The target is acetolactate synthase from Rhodobacterales, and the chain used here may be only one domain of it: MPSGQEISFYDVVEDADAHEGGLWRYRFLTPGISRDGGTVPVETALADIEALCGTFVVADLGRFDVAPDRVVITFMDRPVVFGQATPEATQFFEAFLIEDGKCIWEGF
The binder is a nanobody, numbered like the target by simple position along the chain, and it starts as: EVQLVESGGGQVETGGSLRLSCQASGSIDSIVMIAWFRQRPGKEREFVATIFISDDTTTYGSSVKGRFTISRDNAKSTVYLQMNSLKPEDTAVYYCYAFLKKGQSWGQGTQVTVSS

Structure prediction before any mutation:
Amino acid sequence: MPSGQEISFYDVVEDADAHEGGLWRYRFLTPGISRDGGTVPVETALADIEALCGTFVVADLGRFDVAPDRVVITFMDRPVVFGQATPEATQFFEAFLIEDGKCIWEGF
Amino acid sequence: EVQLVESGGGQVETGGSLRLSCQASGSIDSIVMIAWFRQRPGKEREFVATIFISDDTTTYGSSVKGRFTISRDNAKSTVYLQMNSLKPEDTAVYYCYAFLKKGQSWGQGTQVTVSS
């Protein structure tokens, strides 16, 4: 990772109604982004997200016959129940189009 | 911490074969999956193949499926990429990648050159 921070895979959440071609949310635990003692600033965490998309995520997507054409990669400083507001948790995310095994950043 | 060392790169004619090796050392029990990526001249790095340690599931990029095979030898802590029916567009630096229970690791790359 560009930051060198600790990153652990947490889960994948399929967003059944989000997008016609499918959208999956890859979620990772990254304590380093925490507002309470974390040392990884947001711009560095976003660089880590982009790098992780092009590596772990594209490799993992290859396991599935029907994979989405979009992903959202989320960093969380603690476990968060998807769909519940958790204002204590620090979360960063970016969205990507998946094309020919490549991640194309869609944010800005 | 895991170190990855690639070997087996070189020059080969179109239609030829090469086998790349990726030897892992260090905390290898922490490895979740090993993959090969490549960067062709003037292009972004692209996915080539992966093997997941827990169930030996393998997957391949569309441009190499049917021609390349990933495998492993647990006794030697080594993952191989067998590359057959090579084409000039397979010319690239090939990188070994490991995703770990915590973190990730990259090898330094090995050059593969396919001449016409």
């Amino acid at each position: 990772m560009p930051s060198g921070q600790e990153i652990s895979f947490y889960d994948v959440v399929e967003d059944a109604d989000a997008h016609e071609g499918g959208l999956w949310r890859y979620r990772f635990l990254t304590p380093g982004i925490s507002r309470d003692g974390g040392t990884v600033p947001v711009e560095t965490a976003l660089a880590d997200i982009e790098a992780l998309c092009g590596t772990f995520v594209v490799a993992d997507l290859g396991r599935f016959d029907v994979a989405p054409d979009r992903v959202v990669i989320t960093f969380m400083d603690r476990p968060v129940v998807f769909g519940q507001a958790t204002p204590e948790a620090t979360q960063f995310f970016e969205a990507f189009l998946i094309e020919d095994g490549k991640c194309i950043w869609e944010g800005f | 911490e895991v170190q990855l060392v690639e070997s087996g790169g070189g020059q080969v004619e179109t239609g030829g074969s090469l086998r790349l090796s990726c030897q892992a050392s260090g905390s290898i029990d922490s490895i979740v999956m090993i993959a090969w990526f490549r960067q062709r001249p003037g292009k972004e790095r692209e996915f080539v193949a992966t093997i997941f340690i827990s169930d030996d599931t393998t997957t391949y990029g569309s441009s190499v499926k049917g021609r390349f095979t990933i495998s492993r030898d647990n006794a030697k802590s080594t993952v191989y990429l067998q590359m057959n029916s090579l084409k000039p567009e397979d010319t690239a630096v090939y990188y070994c990648y490991a995703f770990l229970k915590k973190g990730q690791s990259w090898g330094q790359g090995t050059q593969v050159t396919v001449s016409s």
The structures and the binding outcomes below are all computed by models, not measured, so real experiments could tell a different story.

The first step changes Phe99, in CDR3 of the nanobody, to histidine: Phe99His. Bearing the Phe99His substitution, the binder is predicted to bind the target much less strongly, so the parent sequence stays as it is. In the parent, Phe99 sits among the target's Phe9, Phe28, Leu52 and Phe56, a thoroughly hydrophobic group. The model cannot place His99 reliably, so its new contacts are unknown. A likely reason for the loss is that histidine is more polar than phenylalanine and suits these greasy neighbors poorly.

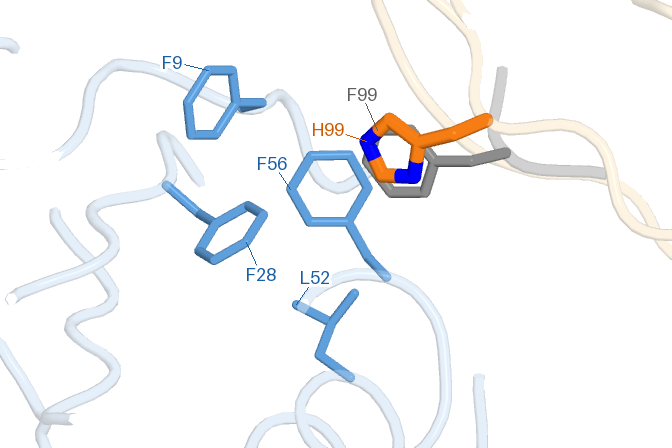
Phe99His, with the old side chain in gray, the new one in orange and the target's Phe9, Phe28, Leu52 and Phe56 in blue. Each close-up shows one of several predicted models, with close polar atoms joined by dashes; the text counts only contacts that most of the models share.

The next step turns to CDR2, where Phe52 becomes isoleucine: Phe52Ile. The Phe52Ile variant of the binder loses a large amount of affinity in the prediction, and the parent sequence is kept. Phe52 lies against the target's Asp60 and Arg63, covering the carbon portions of two charged residues with its flat ring. The position of Ile52 is not modelled with any confidence. Isoleucine is still hydrophobic, so what is missing is probably the aromatic ring and its broad surface.

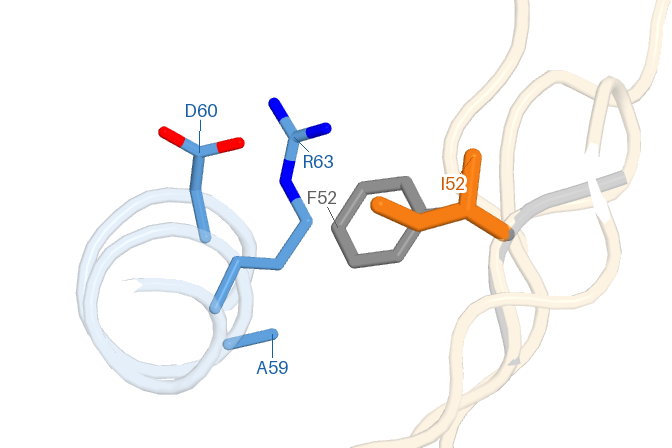
Phe52Ile, laid onto the earlier design's pose, beside the target's Ala59, Asp60 and Arg63.

Back in CDR3, this step replaces Lys102 with tyrosine: Lys102Tyr. Variant Lys102Tyr is annotated by the model as affinity-lowering, a plain loss rather than a large one, and it is not carried forward. Lys102 has only slight contact with the target's Glu6, Ile7 and Ser8 in the parent, and the model gives no trustworthy placement for Tyr102. One plausible factor is charge: lysine is positive and Glu6 is negative, and tyrosine gives up that attraction.

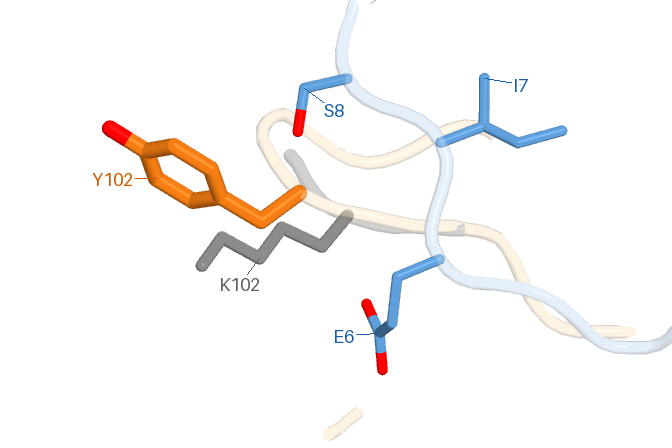
Lys102Tyr near the target's Glu6, Ile7 and Ser8.

Here Thr50, in CDR2, is changed to valine: Thr50Val. The Thr50Val variant is predicted to bind the target about as well as before, so there is no reason to replace the parent sequence. Thr50 rests on the target's Ala59, and Val50 does the same. The two side chains are close in size, which may be why the swap is tolerated. In the new model, the side chain of the binder's Thr59 also forms a hydrogen bond to the backbone of the target's Gly62, yet no predicted gain comes with it.

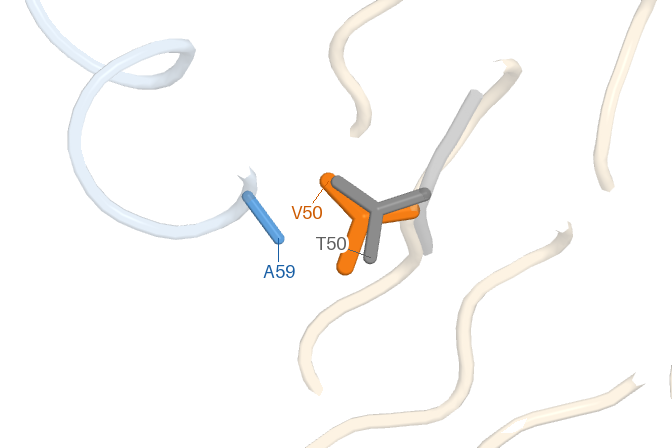
Thr50Val against the target's Ala59.

This step takes Tyr97, in CDR3, to glycine: Tyr97Gly. Put simply, Tyr97Gly is predicted to make this binder stick to the target far less tightly, and the parent sequence remains. Tyr97 does two jobs at the target's Thr55, making a hydrogen bond and resting against it. Glycine has no side chain with which to do either. The model does not settle on a dependable pose for Gly97, but losing both the ring and the hydroxyl is a reasonable explanation for the drop.

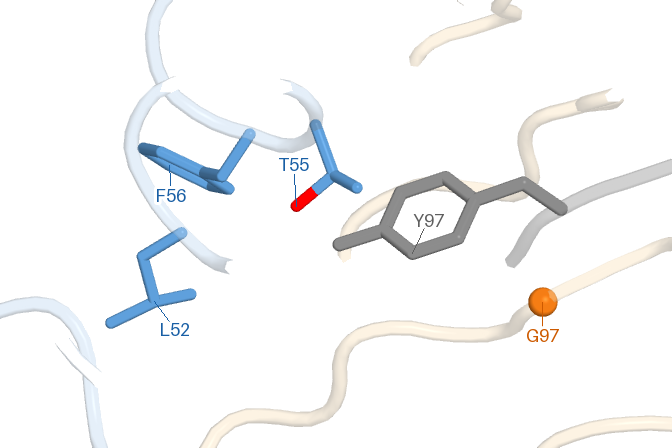
Tyr97Gly, with the target's Leu52, Thr55 and Phe56 drawn around it.

Also in CDR3, Gly103 becomes alanine: Gly103Ala. Bearing the Gly103Ala substitution, the binder is predicted to bind the target more strongly, a plain gain, and this variant becomes the new parent sequence. Gly103 pairs backbone to backbone with the target's Ile7 through a hydrogen bond. In the variant, that pairing passes to the neighboring Lys102, while Ala103 keeps only a light touch on Ile7. One backbone bond is thus exchanged for another, and the contacts alone don't account for the improvement.

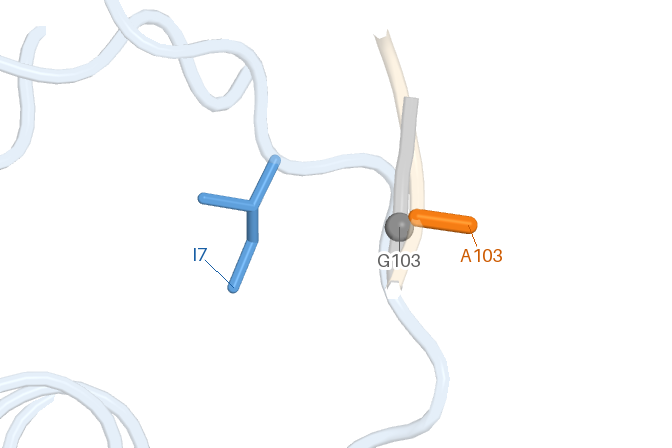
Gly103Ala beside the target's Ile7.

With Ala103 in place, Phe99 is revisited, this time with tryptophan: Phe99Trp. The Phe99Trp variant of the binder loses a great deal of affinity, according to the prediction, and the parent sequence holds. Phe99 in this parent touches the target's Phe9, Phe28 and Phe56. Trp99 keeps Phe28 and Phe56 and adds Ile7 and Leu52, but leaves Phe9. Elsewhere, the binder's Met33 gains contact with the target's Ala59, while Thr57 no longer rests on Arg63 and Lys102 loses its backbone hydrogen bond with Ile7. Tryptophan is aromatic and hydrophobic, so its larger size is the likelier problem.

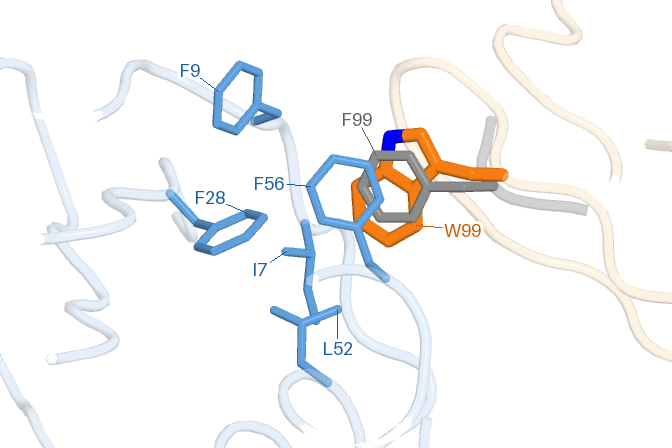
Phe99Trp among the target's Ile7, Phe9, Phe28, Leu52 and Phe56.

The CDR3 residue Lys101 is next, exchanged for phenylalanine: Lys101Phe. Variant Lys101Phe is annotated as strongly affinity-lowering by the model, and it is set aside. In the parent, Lys101 makes a hydrogen bond to the target's Ser8 through its own backbone, not through its side chain. Phenylalanine has a backbone too, so the bond is not ruled out by the swap itself. The modelled position of Phe101 is too uncertain to show whether it survives, and the contacts leave the size of the loss unexplained.

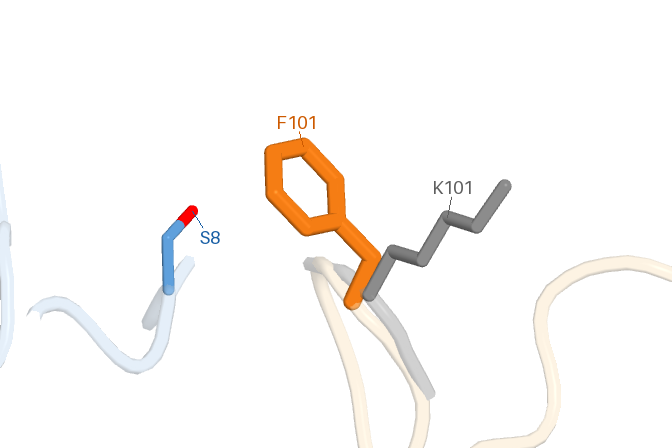
Lys101Phe near the target's Ser8.

In CDR2, the binder's Thr59 is changed to alanine: Thr59Ala. The Thr59Ala variant is predicted to bind the target much better, and it becomes the parent sequence, now carrying both Ala103 and Ala59. Thr59 lies against the target's Gly62 and Arg63, and the smaller Ala59 still meets both. The one recorded gain is nearby, where the binder's Phe52 now also reaches the target's Phe56. A small, nonpolar side chain may simply suit this spot better than one with a hydroxyl, though the contacts change too little to prove it.

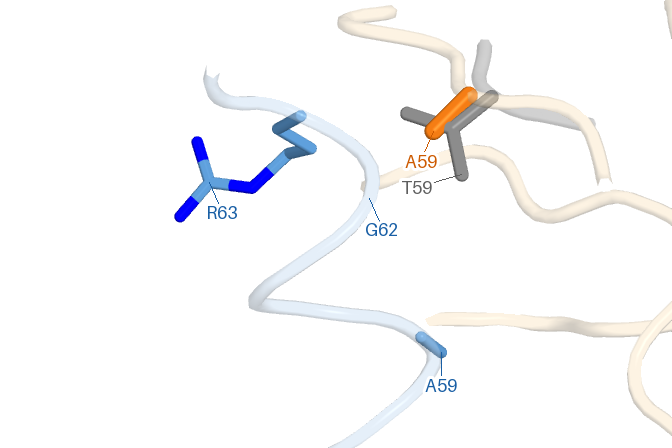
Thr59Ala beside the target's Ala59, Gly62 and Arg63.

This step exchanges another CDR2 residue, Ile53, for methionine: Ile53Met. Put simply, Ile53Met is predicted to leave this binder sticking to the target just as before, and the parent sequence is unchanged. Ile53 has no lasting contact with the target, and neither does Met53. Both side chains are hydrophobic, and with nothing on the target for either to hold, a neutral result is what one would expect.

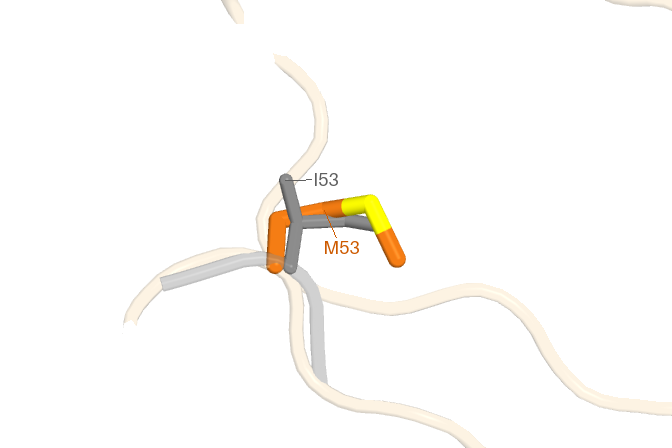
Ile53Met, where no target residue is close enough to be drawn.

Phe52 comes up again, now replaced by tryptophan: Phe52Trp. Bearing the Phe52Trp substitution, the binder is predicted to bind the target less strongly, by a plain margin, so Phe52 stays. Trp52 touches the same three target residues as Phe52 does in this parent: Phe56, Asp60 and Arg63. The recorded loss is in CDR3, where Phe99 no longer reaches the target's Leu52. Keeping an aromatic ring is evidently not enough here, and the extra bulk of tryptophan may disturb the neighboring fit.

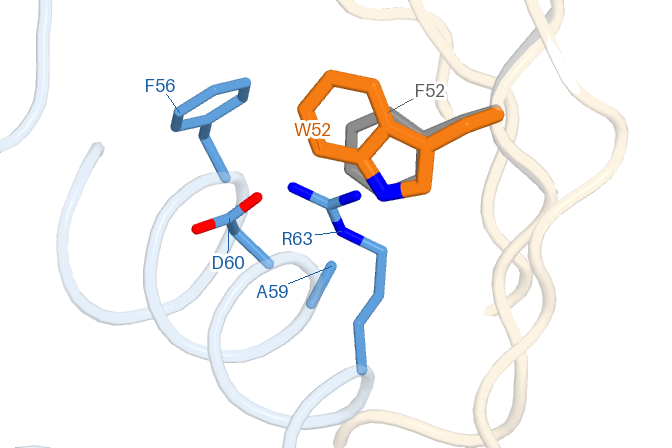
Phe52Trp with the target's Phe56, Ala59, Asp60 and Arg63.

At position 99, tyrosine now takes the place of phenylalanine: Phe99Tyr. The Phe99Tyr variant of the binder is predicted to lose affinity by a large margin, and the parent sequence stands. Phe99 touches Phe9, Phe28, Leu52 and Phe56 of the target, and Tyr99 keeps only Phe9 and Phe56. The effects spread: the binder's Phe52 lets go of Phe56, and Lys102 loses its backbone hydrogen bond with Ile7. Tyrosine is phenylalanine plus a hydroxyl, so the likely cost is putting a polar group into hydrophobic surroundings.

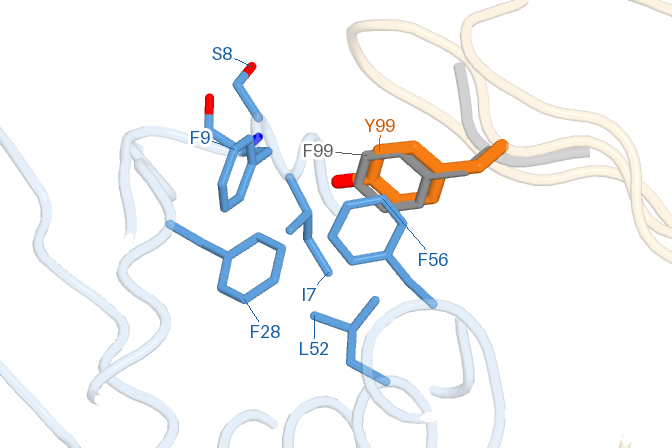
Phe99Tyr among the target's Ile7, Ser8, Phe9, Phe28, Leu52 and Phe56.

The same residue is then changed to leucine: Phe99Leu. Variant Phe99Leu is annotated, again by prediction, as strongly affinity-lowering, and Phe99 is retained. The target residues around it are the same four, Phe9, Phe28, Leu52 and Phe56, and the model offers no firm placement for Leu99. Leucine is hydrophobic but has no ring, which suggests that greasiness alone does not satisfy a site lined with three phenylalanines.

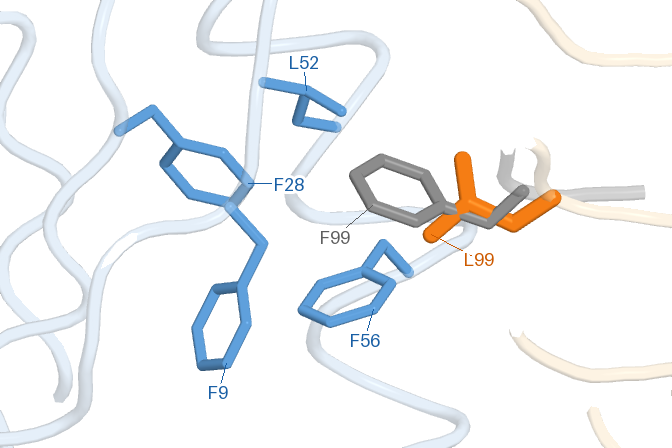
Phe99Leu facing the target's Phe9, Phe28, Leu52 and Phe56.

In CDR2, Thr58 gives way to phenylalanine: Thr58Phe. The Thr58Phe variant is predicted to bind the target about as well as its parent, which is kept. Thr58 only grazes the target's Arg63, and the much larger Phe58 does no more than that. Adding a big aromatic side chain brings no new contact, so the flat result is unsurprising.

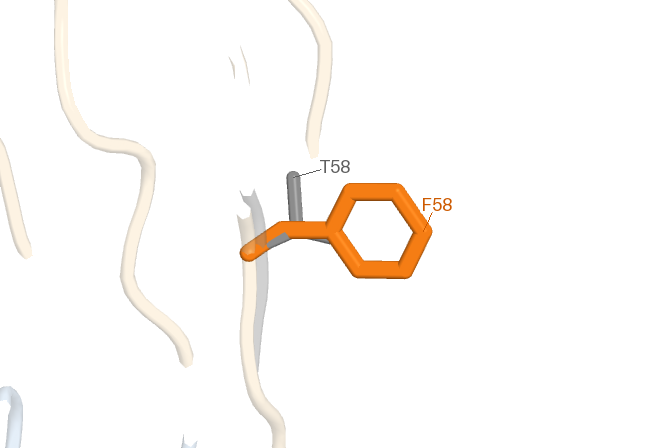
Thr58Phe, with no target residue near enough to be drawn.

Gln104, toward the end of CDR3, becomes isoleucine: Gln104Ile. Put simply, Gln104Ile is predicted to make this binder stick to the target more tightly, a plain gain, and the variant becomes the parent sequence. Gln104 rests on the target's Met1, while Ile104 covers both Met1 and Ile7. Phe99 also gains contact with Ile7, and Ala103 now shares a backbone hydrogen bond with it. Against that, Lys102 gives up a salt bridge with Glu6. A hydrophobic side chain probably suits Met1 and Ile7 better than a polar one.

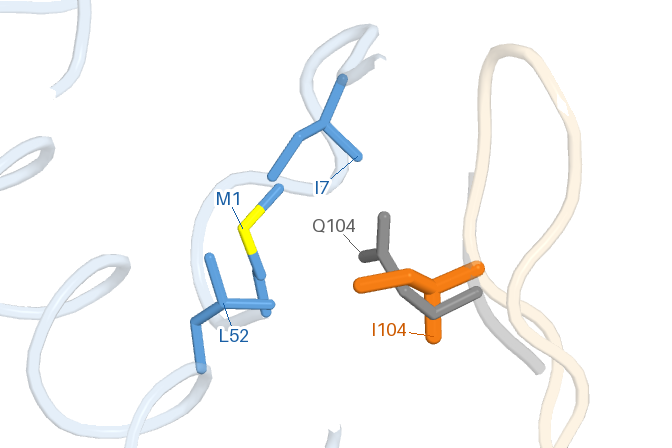
Gln104Ile beside the target's Met1, Ile7 and Leu52.

The binder's Ala59, itself the product of an earlier step, is changed to glutamine: Ala59Gln. Bearing the Ala59Gln substitution, the binder is predicted to bind the target far less strongly, and Ala59 remains. Ala59 sits against the target's Gly62 and Arg63, and no reliable pose emerges for Gln59. Glutamine is both longer and more polar than alanine, and either property could be at fault where a small nonpolar residue does well.

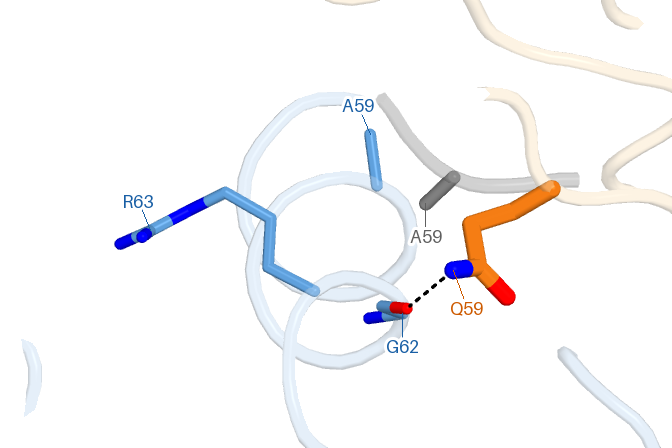
Ala59Gln near the target's own Ala59, Gly62 and Arg63.

Phe52 is now exchanged for aspartate: Phe52Asp. The Phe52Asp variant of the binder loses much of its affinity in the prediction, and the parent sequence is left alone. Phe52 covers the target's Phe56, Asp60 and Arg63, whereas Asp52 cannot be placed with confidence. Aspartate could in principle attract Arg63, but it would also bring a negative charge toward Asp60 and offer nothing hydrophobic to Phe56.

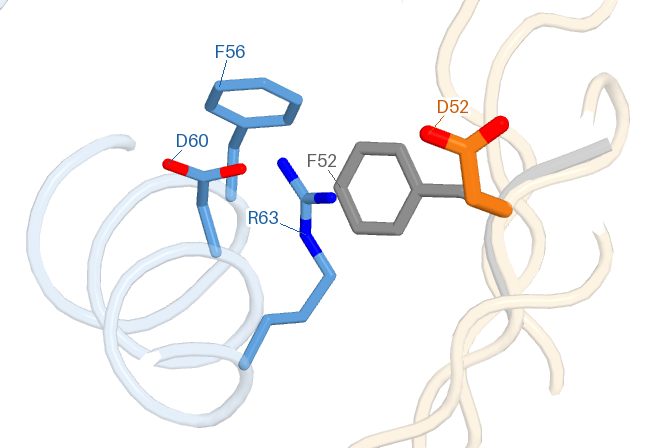
Phe52Asp, laid onto the earlier design's pose, with the target's Phe56, Asp60 and Arg63.

The same position is then given valine: Phe52Val. Variant Phe52Val is annotated as strongly affinity-lowering in the prediction, so Phe52 is kept. The contacts at stake are again Phe56, Asp60 and Arg63 of the target, and the model finds no convincing position for Val52. Valine is hydrophobic but small and without a ring, so it probably cannot cover the surface that phenylalanine does.

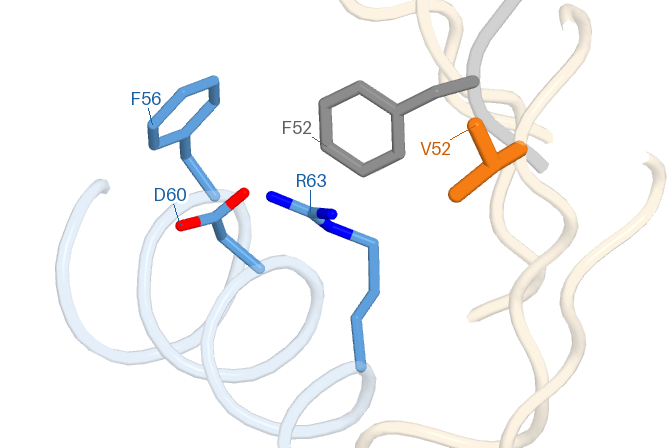
Phe52Val with the target's Phe56, Asp60 and Arg63.

The best design overall is therefore the starting nanobody with Gly103Ala, Thr59Ala and Gln104Ile together, predicted to bind much more strongly than the start: EVQLVESGGGQVETGGSLRLSCQASGSIDSIVMIAWFRQRPGKEREFVATIFISDDTTAYGSSVKGRFTISRDNAKSTVYLQMNSLKPEDTAVYYCYAFLKKAISWGQGTQVTVSS

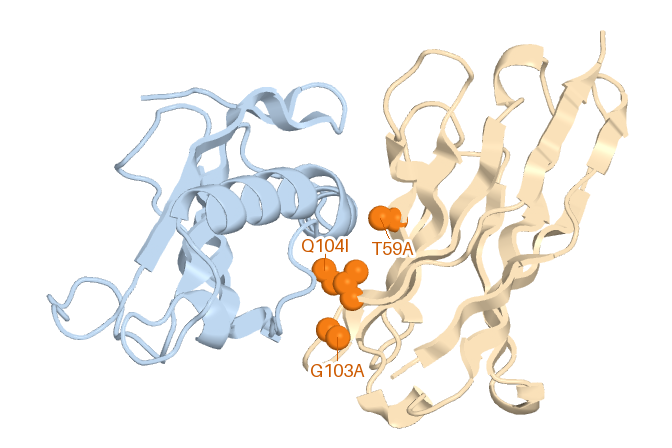
The whole final complex, with the target in pale blue, the binder in pale orange and the three changed side chains as orange spheres.

What this target wants, as far as the predictions go, is a binder built around two phenylalanines. At position 99, the predictions favor phenylalanine itself, set among the target's Phe9, Phe28 and Phe56: histidine, tyrosine, leucine and tryptophan all cost a great deal, so avoid added polarity, a missing ring or extra bulk. At position 52, phenylalanine is again favored, over Phe56, Asp60 and Arg63. Tryptophan is the least harmful replacement tried, while isoleucine, valine and aspartate fare much worse.

Position 59 of the binder favors something small: alanine is better than threonine, and glutamine is much worse. At position 104, a hydrophobic residue that can cover Met1 and Ile7 is preferred to glutamine. Alanine is preferred to glycine at 103, for reasons the contacts leave open. Tyr97 is worth keeping for its hydrogen bond and packing at Thr55, though only glycine has been tried in its place. Lysine is favored at both 101 and 102, with one alternative tested at each, and the case for its positive charge near Glu6 is only suggestive.

Positions 50, 53 and 58 accept the single changes tried without predicted gain or loss, so they offer some freedom but little evident leverage. The broader lesson is that filling space does not help by itself. The predictions favor aromatic rings of the right size, small or hydrophobic residues around them, and an intact run of backbone hydrogen bonds from CDR3 to the target's Ile7 and Ser8.